# Fitting a nanobody to the loops of a chagasin domain

How does a binder grip a surface made mostly of loops, where exposed backbone groups lie beside prolines and aromatic rings? That is the problem posed by this site on a proteinase inhibitor I42 chagasin domain-containing protein from Mycobacteriaceae. All structures and outcomes here are model predictions, untested by experiment.

Target sequence: MNRRMLIAVIATALVLPGCSHTGPPPRQTVTVAVSYDDLLTHKTVTRQASLRVGDALTVSLGANPSTGYQWDSQAQISNGAVLTQTGHRTVAPDDGRPGASGSQEWTFEAMAPGTAAITTSYGQPWPGGQKQAWTFTAQVTVG

Starting nanobody: EVQLVESGGGVVQPGGSLRLSCVASRINVRYYVMAWYRQTPGNQRDWLATITPSDKTYYADSVKGRFTVSRDNAKNTVYLQMNSLRPEDTALYYCRDYGYQYWGQGTLVTVSS

Modelled complex:
Amino acid sequence: MNRRMLIAVIATALVLPGCSHTGPPPRQTVTVAVSYDDLLTHKTVTRQASLRVGDALTVSLGANPSTGYQWDSQAQISNGAVLTQTGHRTVAPDDGRPGASGSQEWTFEAMAPGTAAITTSYGQPWPGGQKQAWTFTAQVTVG
Amino acid sequence: EVQLVESGGGVVQPGGSLRLSCVASRINVRYYVMAWYRQTPGNQRDWLATITPSDKTYYADSVKGRFTVSRDNAKNTVYLQMNSLRPEDTALYYCRDYGYQYWGQGTLVTVSS
């Protein structure tokens, strides 16, 4: 009676140990997005993100430059050893109409385990312009 | 890469007028905040005027009423019309793009009696 159970148990046990599942996980891109309409409702927005070393993070924030407001293109990062900004771009509205809202996108790379905060502010960039009308913070943990 | 090329500078007498041009390439000026600055030797660049994508304009107190910023989207060009020029307006004038944070090379304006 043991041979049928032993064969099934042996075959199942040999297949179950993670021979093919122990490889490193693929690099991923994490996206954090806040719409323009959400930002109109809240002056200060905080989000959380979890990354592994080598992962990318994309932050997308709604923006409408028609009155001269924009997010700071260089984000402040509390711990540059953990996380670094790799890029920034302005994304036009889908319909291309002047005055419609679009977005700004930042990209970051996770460099080392730890925590870092990303901060940027929405305001008029010229001297004497309105500053820090809105703020955004991402609290990032890198494992 | 984005390029901004200023032109129209020169020598004028006090009370005179000049129009500066800033021609942009690899950026569509209709989508971005554009500005004019000036600089005298040994000083930082001073902001003068800003134009938004909706054609709202803003001016430094020192030039308000004398200078006018405008844009021609078809020519991808930003202008600064300078009237009632004074000796203290003598400077190198720069165009700035706030989309990609580029500057032009500048154009020299000299106001002398």
């Amino acid at each position: 009676m043991n041979r049928r159970m032993l064969i099934a148990v042996i075959a199942t046990a040999l297949v179950l140990p993670g021979c093919s599942h122990t490889g490193p996980p693929p690099r991923q891109t994490v996206t954090v997005a806040v719409s323009y309409d959400d930002l109109l409702t809240h002056k200060t927005v905080t989000r959380q993100a979890s990354l592994r070393v080598g992962d990318a993070l994309t932050v997308s924030l709604g923006a409408n430059p028609s009155t001269g407001y924009q997010w700071d293109s260089q984000a402040q990062i509390s711990n540059g050893a953990v996380l670094t900004q790799t890029g920034h771009r302005t994304v036009a509205p889908d319909d291309g109409r002047p005055g419609a809202s679009g977005s700004q996108e930042w990209t970051f790379e996770a460099m080392a385990p730890g925590t870092a905060a990303i901060t940027t502010s929405y305001g008029q960039p010229w001297p004497g312009g309105q500053k820090q009308a809105w703020t955004f913070t991402a609290q990032v943990t890198v494992g | 890469e984005v390029q901004l090329v200023e032109s129209g500078g020169g020598v004028v007498q006090p009370g005179g007028s000049l129009r500066l041009s800033c021609v942009a390439s690899r950026i569509n000026v209709r989508y971005y905040v554009m500005a004019w600055y000036r600089q005298t030797p040994g000083n930082q660049r001073d902001w003068l005027a800003t134009i938004t994508p909706s054609d709202k304009t803003y001016y430094a107190d020192s030039v308000k009423g004398r200078f006018t910023v405008s844009r021609d989207n078809a020519k991808n060009t930003v202008y600064l019309q300078m009237n009632s020029l004074r000796p203290e307006d003598t400077a190198l004038y720069y165009c700035r793009d706030y989309g990609y944070q580029y500057w032009g090379q500048g154009t020299l304006v000299t106001v002398s009696s």

Numbering is sequential along each chain, not an antibody scheme. Each candidate is built from and compared with the reference, the best design so far. Swapped residues belong to the binder, and the residues they touch belong to the target.

## CDR2 and the target's Ser66 loop

What happens with T52I, S54K and Y58M? Thr52 and Ser54 both hydrogen-bond to the Ser66 backbone. Thr52 also touches Thr67 and Gly68, while Tyr58 rests against Trp126.

Result: Predicted affinity is far lower, with no reliable binding mode. Losing two hydroxyls near the loop and an aromatic ring may all contribute.

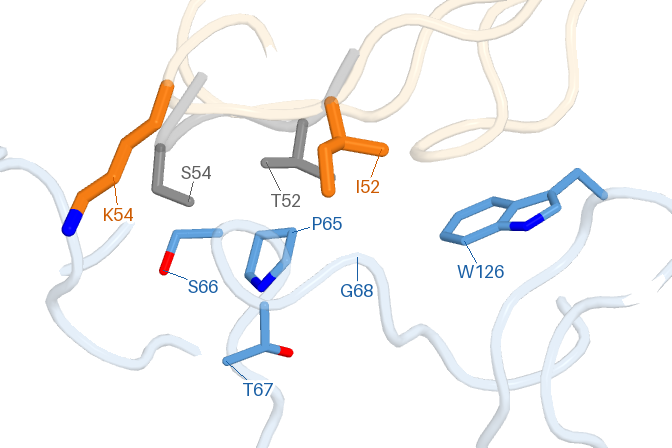
T52I and S54K near the target's Ser66, Thr67 and Gly68, with old side chains gray, new ones orange and target residues blue. The close-ups each come from a single predicted structure, whose polar contacts are dashed; the text goes by what most predictions agree on, which may be fewer bonds.

How do P53L and S54G fare? Pro53 lies against Pro65 and Ser66, beside the hydrogen bond from Ser54.

Result: The candidate comes out far behind in the prediction, and its placement is uncertain. Replacing proline while adding glycine could leave the turn too flexible.

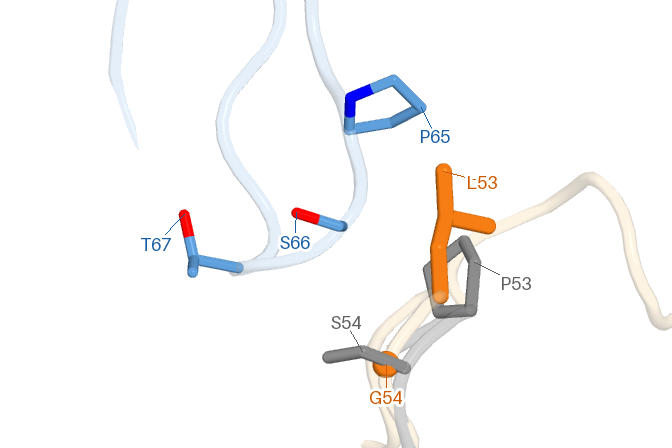
P53L and S54G, overlaid on the reference pose, near the target's Pro65, Ser66 and Thr67.

What about P53F with Y58S? These replace the rings touching Pro65 and Ser66 on one side and Trp126 on the other.

Result: Predicted affinity drops steeply, and no convincing complex emerges. Phenylalanine may crowd the loop, while serine offers tryptophan little surface.

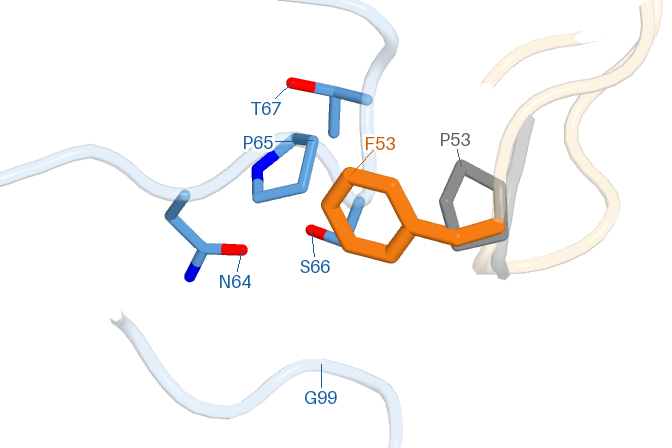
P53F, overlaid on the reference pose, near the target's Asn64, Pro65 and Ser66.

Can proline move one place along, through P53I and S54P? Both original residues contact Ser66.

Result: This candidate falls far behind in the prediction, without a dependable pose. Proline at 54 lacks both a hydroxyl and a backbone NH, and may reshape the turn.

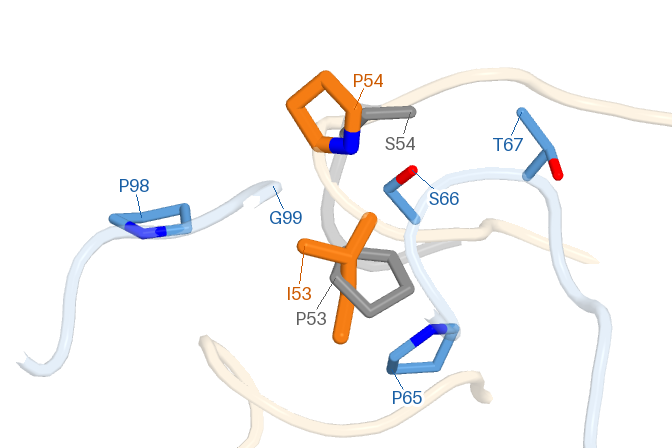
P53I and S54P, overlaid on the reference pose, near the target's Pro65, Ser66 and Pro98.

## Around the target's Trp126

What do T50S, T52V and Y58F do together? Thr50 and Tyr58 flank Trp126, and Thr52 bonds to the Ser66 backbone.

Result: Predicted affinity is higher, and this becomes the reference. Val52 gives up the hydrogen bond but keeps Thr67 and Gly68 and reaches Trp126, which Ser50 and Phe58 still touch. A more nonpolar setting may suit the tryptophan, though no single swap can be credited.

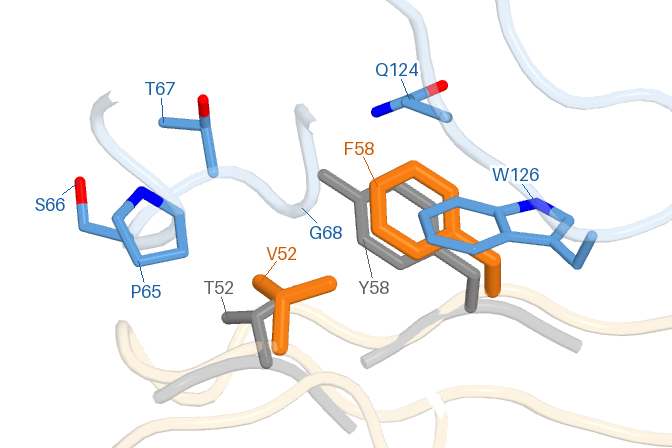
T52V and Y58F near the target's Thr67, Gly68 and Trp126.

How does V33I with S50T compare? Val33 touches Gly68 and Trp126, and Ser50 also meets Trp126.

Result: The pair comes out ahead in the prediction and is carried forward. Ile33 adds Pro65, Gln70 and Pro125, suggesting that its extra carbon fills space between two target loops. Thr50 stays on Trp126. The binder's Tyr31 gains the target's Ala92, while its Tyr100 touches Arg89 and bonds to the Thr90 backbone.

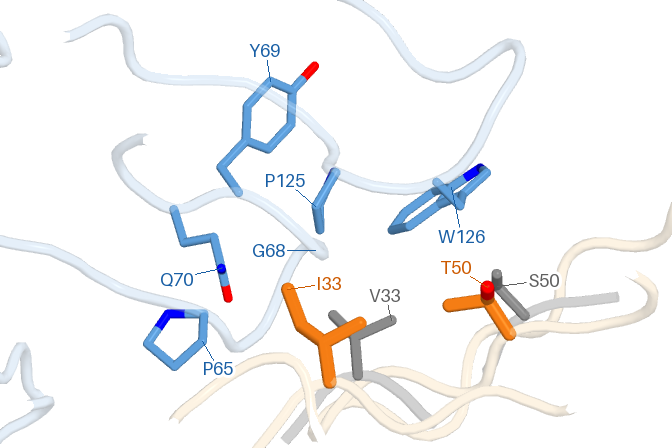
V33I and S50T near the target's Pro65, Gln70, Pro125 and Trp126.

What follows from I33V, P53A and F58Y? Ile33 bridges two loops, Pro53 touches Pro65 and Ser66, and Phe58 meets Trp126.

Result: Predicted affinity is lower. Val33 retains only Gly68 and Trp126, Ala53 loses Pro65, and Tyr58 stays on Trp126. Two CDR3 hydrogen bonds to the target's Thr90 also disappear. The smaller side chains at 33 and 53 probably loosen the fit.

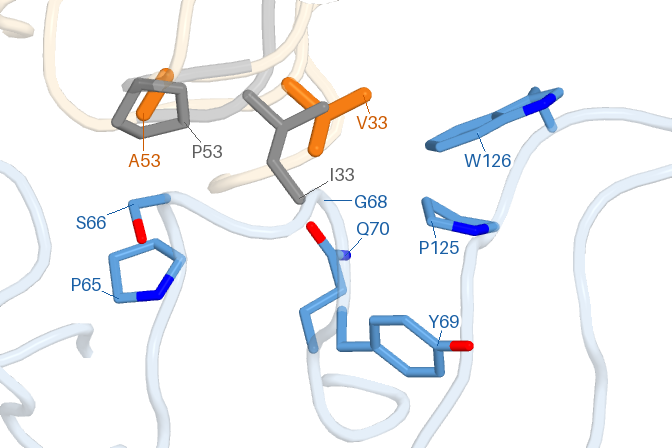
I33V and P53A near the target's Pro65, Ser66, Gly68 and Trp126.

Where do Y32R, T50I and S54T lead? Tyr32 touches Thr90, Thr50 touches Trp126, and Ser54 bonds to Ser66 through both backbone and side chain.

Result: The candidate finishes behind in the prediction. Arg32 and Ile50 keep their partners, but Thr54 only grazes the target and loses both bonds. Despite new contacts elsewhere, the binder's Ile33 slips off Pro125 and Trp126. Added bulk may shift the whole face.

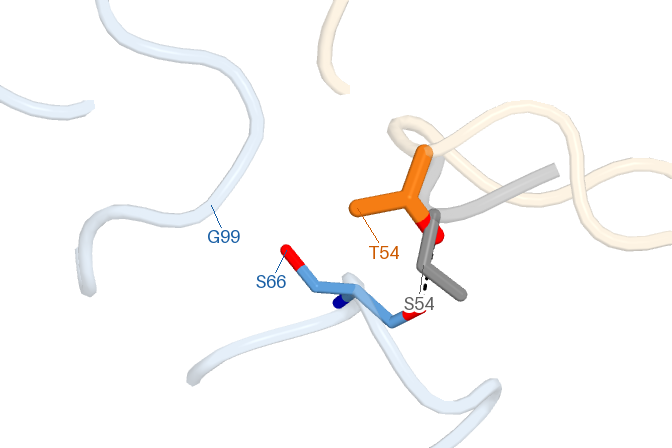
S54T near the target's Ser66 and Gly99.

What is the effect of V52I and Y98V? Val52 touches Thr67, Gly68 and Trp126. Tyr98 lies on Pro125 and Trp126, and its backbone bonds to Gln70.

Result: Predicted affinity goes down. Ile52 loses Thr67, Val98 keeps only Pro125, and the binder's Ile33 leaves Trp126. Valine seems too short to replace the tyrosine ring, though Ile52 may share the blame.

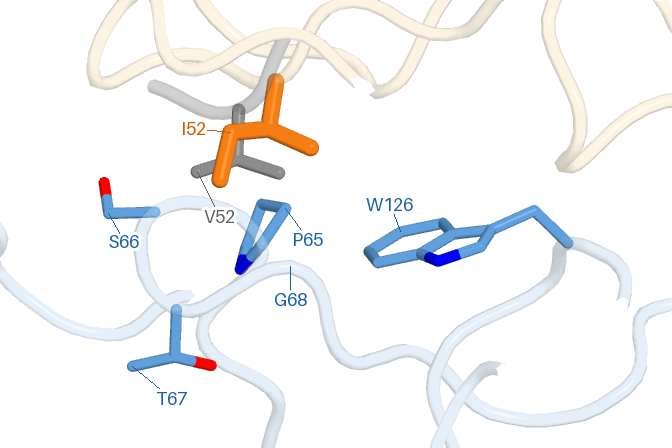
V52I near the target's Thr67, Gly68 and Trp126.

## The CDR2 turn and CDR3

How do V52T, S54G and Y100N play out? Val52 touches Thr67, Gly68 and Trp126, Ser54 bonds twice to Ser66, and Tyr100 contacts Arg89 and Thr90.

Result: Predicted affinity is much higher, making this the new reference. Thr52 trades Trp126 for the hydrogen bond to Ser66, Gly54 keeps the backbone-to-backbone bond, and the binder's Ile33 gains Tyr69. Asn100 has no lasting contact. Glycine may let the turn settle closely while Pro53 holds its shape, but the contacts do not fully explain so large a gain.

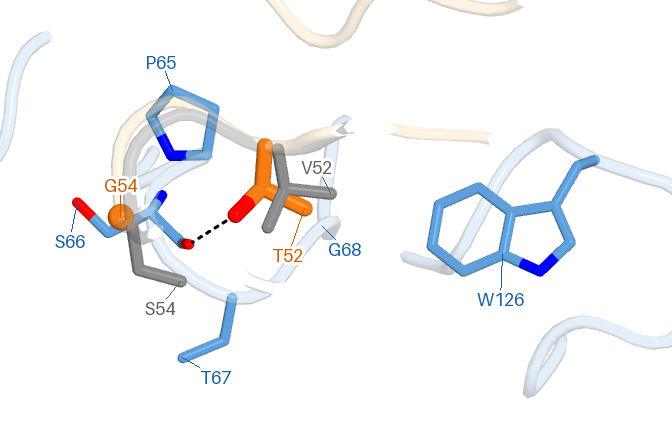
V52T and S54G near the target's Ser66, Thr67 and Gly68.

What comes of G54Y and F58I? Gly54 pairs with the Ser66 backbone, and Phe58 lies against Trp126.

Result: The candidate lands far behind in the prediction. Ile58 still touches Trp126, while Tyr54 engages the target's Pro98 and Gly99 instead of Ser66. The binder's Thr52 also loses its Ser66 bond, suggesting that the large ring displaces the turn.

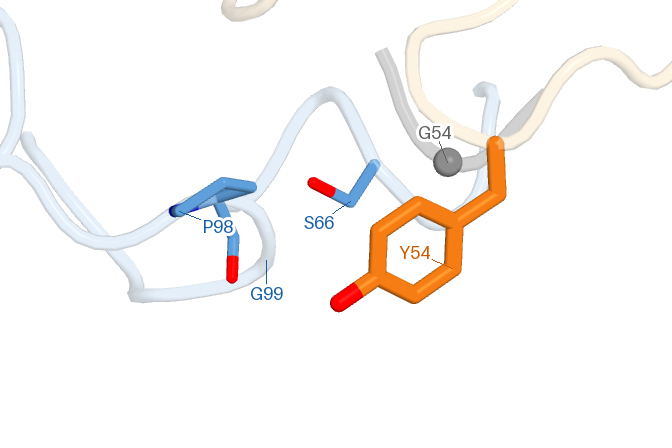
G54Y near the target's Ser66, Pro98 and Gly99.

And G54F, F58K and Y98H? Gly54 bonds to Ser66, Phe58 and Tyr98 both touch Trp126, and Tyr98 also holds Gln70 and Pro125.

Result: Predicted affinity is far lower, and the model finds no trustworthy arrangement. Bulk in the turn and more polar neighbours for the tryptophan are both plausible causes.

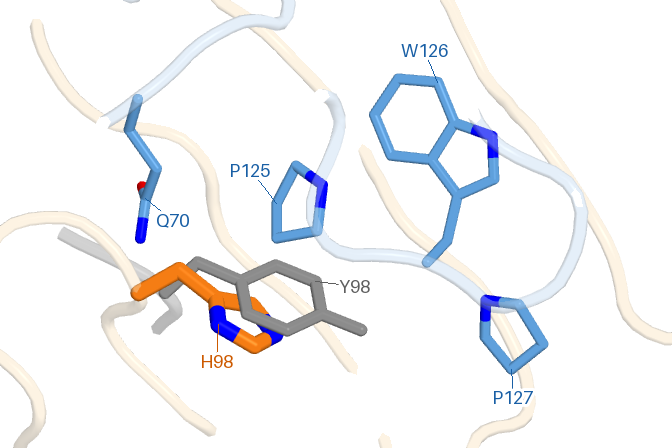
Y98H near the target's Gln70, Pro125 and Trp126.

## Across the three binding loops

What happens with I33A and F58V? Ile33 spans Pro65, Gly68, Tyr69, Gln70, Pro125 and Trp126, while Phe58 adjoins Trp126.

Result: The pair trails by a wide margin in the prediction. Ala33 merely brushes Gly68, although Val58 still reaches Trp126. Shrinking both side chains probably leaves gaps in the interface.

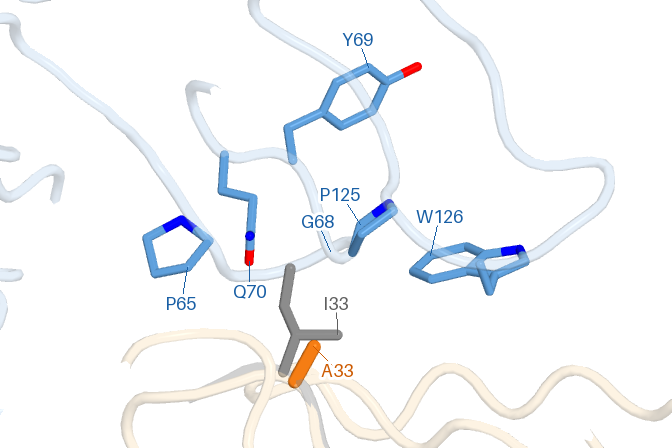
I33A near the target's Pro65, Gly68, Pro125 and Trp126.

How do Y31K, P53L and G54A perform? Tyr31 covers Ala92, Pro93 and Gly96, Pro53 touches Pro65 and Ser66, and Gly54 bonds to Ser66.

Result: Predicted affinity falls sharply. Lys31 keeps only Ala92, Leu53 keeps only Pro65, and Ala54 touches Ser66 without the hydrogen bond. Lost ring surface and an altered turn are likely contributors.

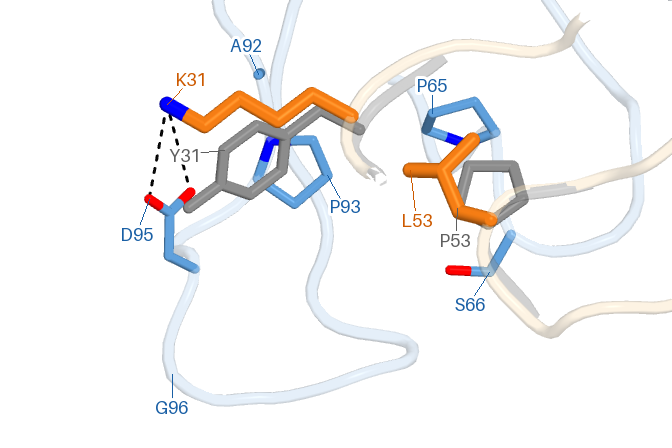
Y31K and P53L near the target's Pro65, Ser66, Ala92 and Pro93.

What do G54N, F58L and Y98T bring? Gly54 bonds to Ser66, Phe58 meets Trp126, and Tyr98 contacts Gln70, Pro125 and Trp126.

Result: The candidate comes out far behind in the prediction. Leu58 stays on Trp126, while Thr98 adds a bond to Gln70 but loses the tryptophan. Asn54 hardly reaches the target, and the binder's Thr52 loses its Ser66 bond. New polar contacts apparently cannot offset these losses.

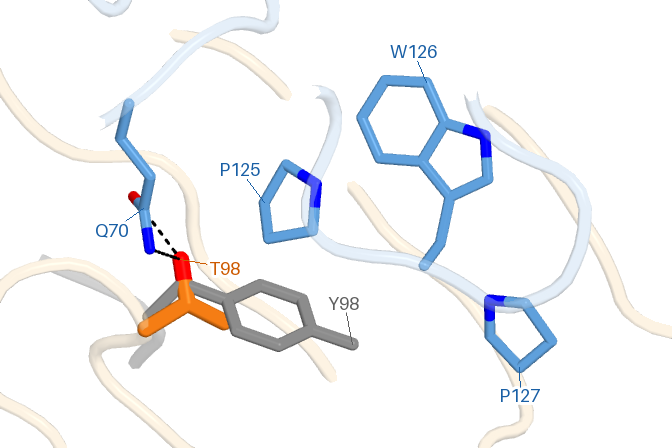
Y98T near the target's Gln70, Pro125 and Trp126.

Where do I33P, T52S and P53L leave the design? Ile33 bridges two loops, Thr52 bonds to Ser66, and Pro53 rests on Pro65 and Ser66.

Result: Predicted affinity is much lower, with no credible pose. Proline may distort the binder's backbone at 33, while the other swaps could loosen CDR2.

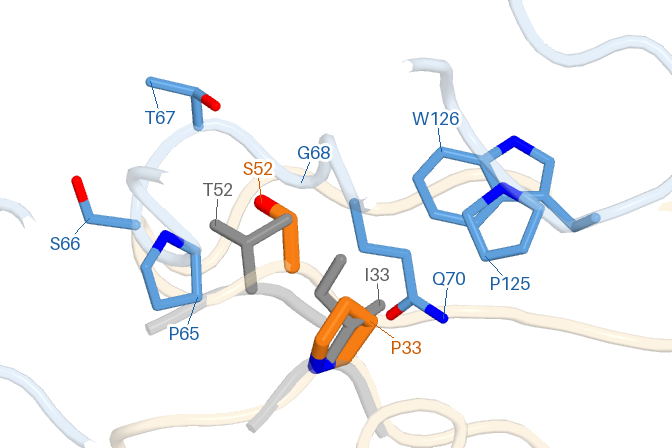
I33P and T52S near the target's Ser66, Gly68 and Trp126.

## What this target wants

The best design is the reference reached through V52T, S54G and Y100N. It differs from the start by V33I, S54G, Y58F and Y100N, and has much higher predicted affinity and a confidently modelled interface.

Final sequence: EVQLVESGGGVVQPGGSLRLSCVASRINVRYYIMAWYRQTPGNQRDWLATITPGDKTFYADSVKGRFTVSRDNAKNTVYLQMNSLRPEDTALYYCRDYGNQYWGQGTLVTVSS

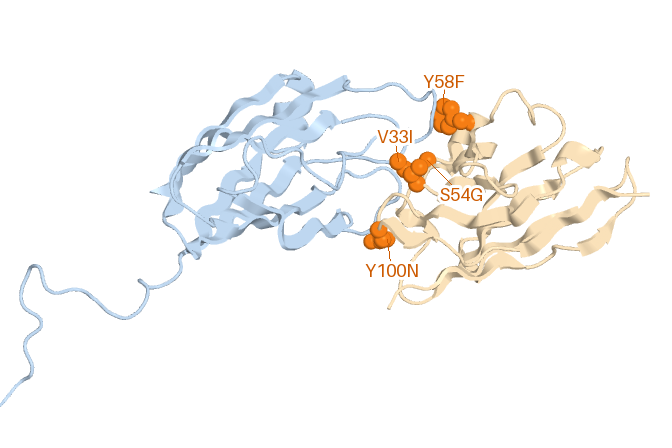
The final complex, with the target pale blue, the binder pale orange and side chains that differ from the start as orange spheres.

The predictions favor a close, largely nonpolar cradle for the target's Trp126, formed by the binder's Ile33, Trp47, Thr50, Phe58 and Tyr98. Position 33 suits a branched side chain long enough to bridge both loops, while 58 and 98 suit aromatic rings.

Against the target's Ser66 loop, they favor a compact binder turn: Thr52 for its hydroxyl, Pro53 for its shape and Gly54 for backbone pairing. At the edge, the binder's Tyr31 covers the target's Ala92, Pro93 and Gly96, and its Tyr32 and Gly99 hold Thr90. Binder position 100 appears not to need a direct contact.

The predictions argue against replacing Pro53, adding bulk at 54, shrinking 33, or giving up the aromatic rings at 58 and 98. Because every candidate combines swaps, these preferences are inferred from recurring patterns.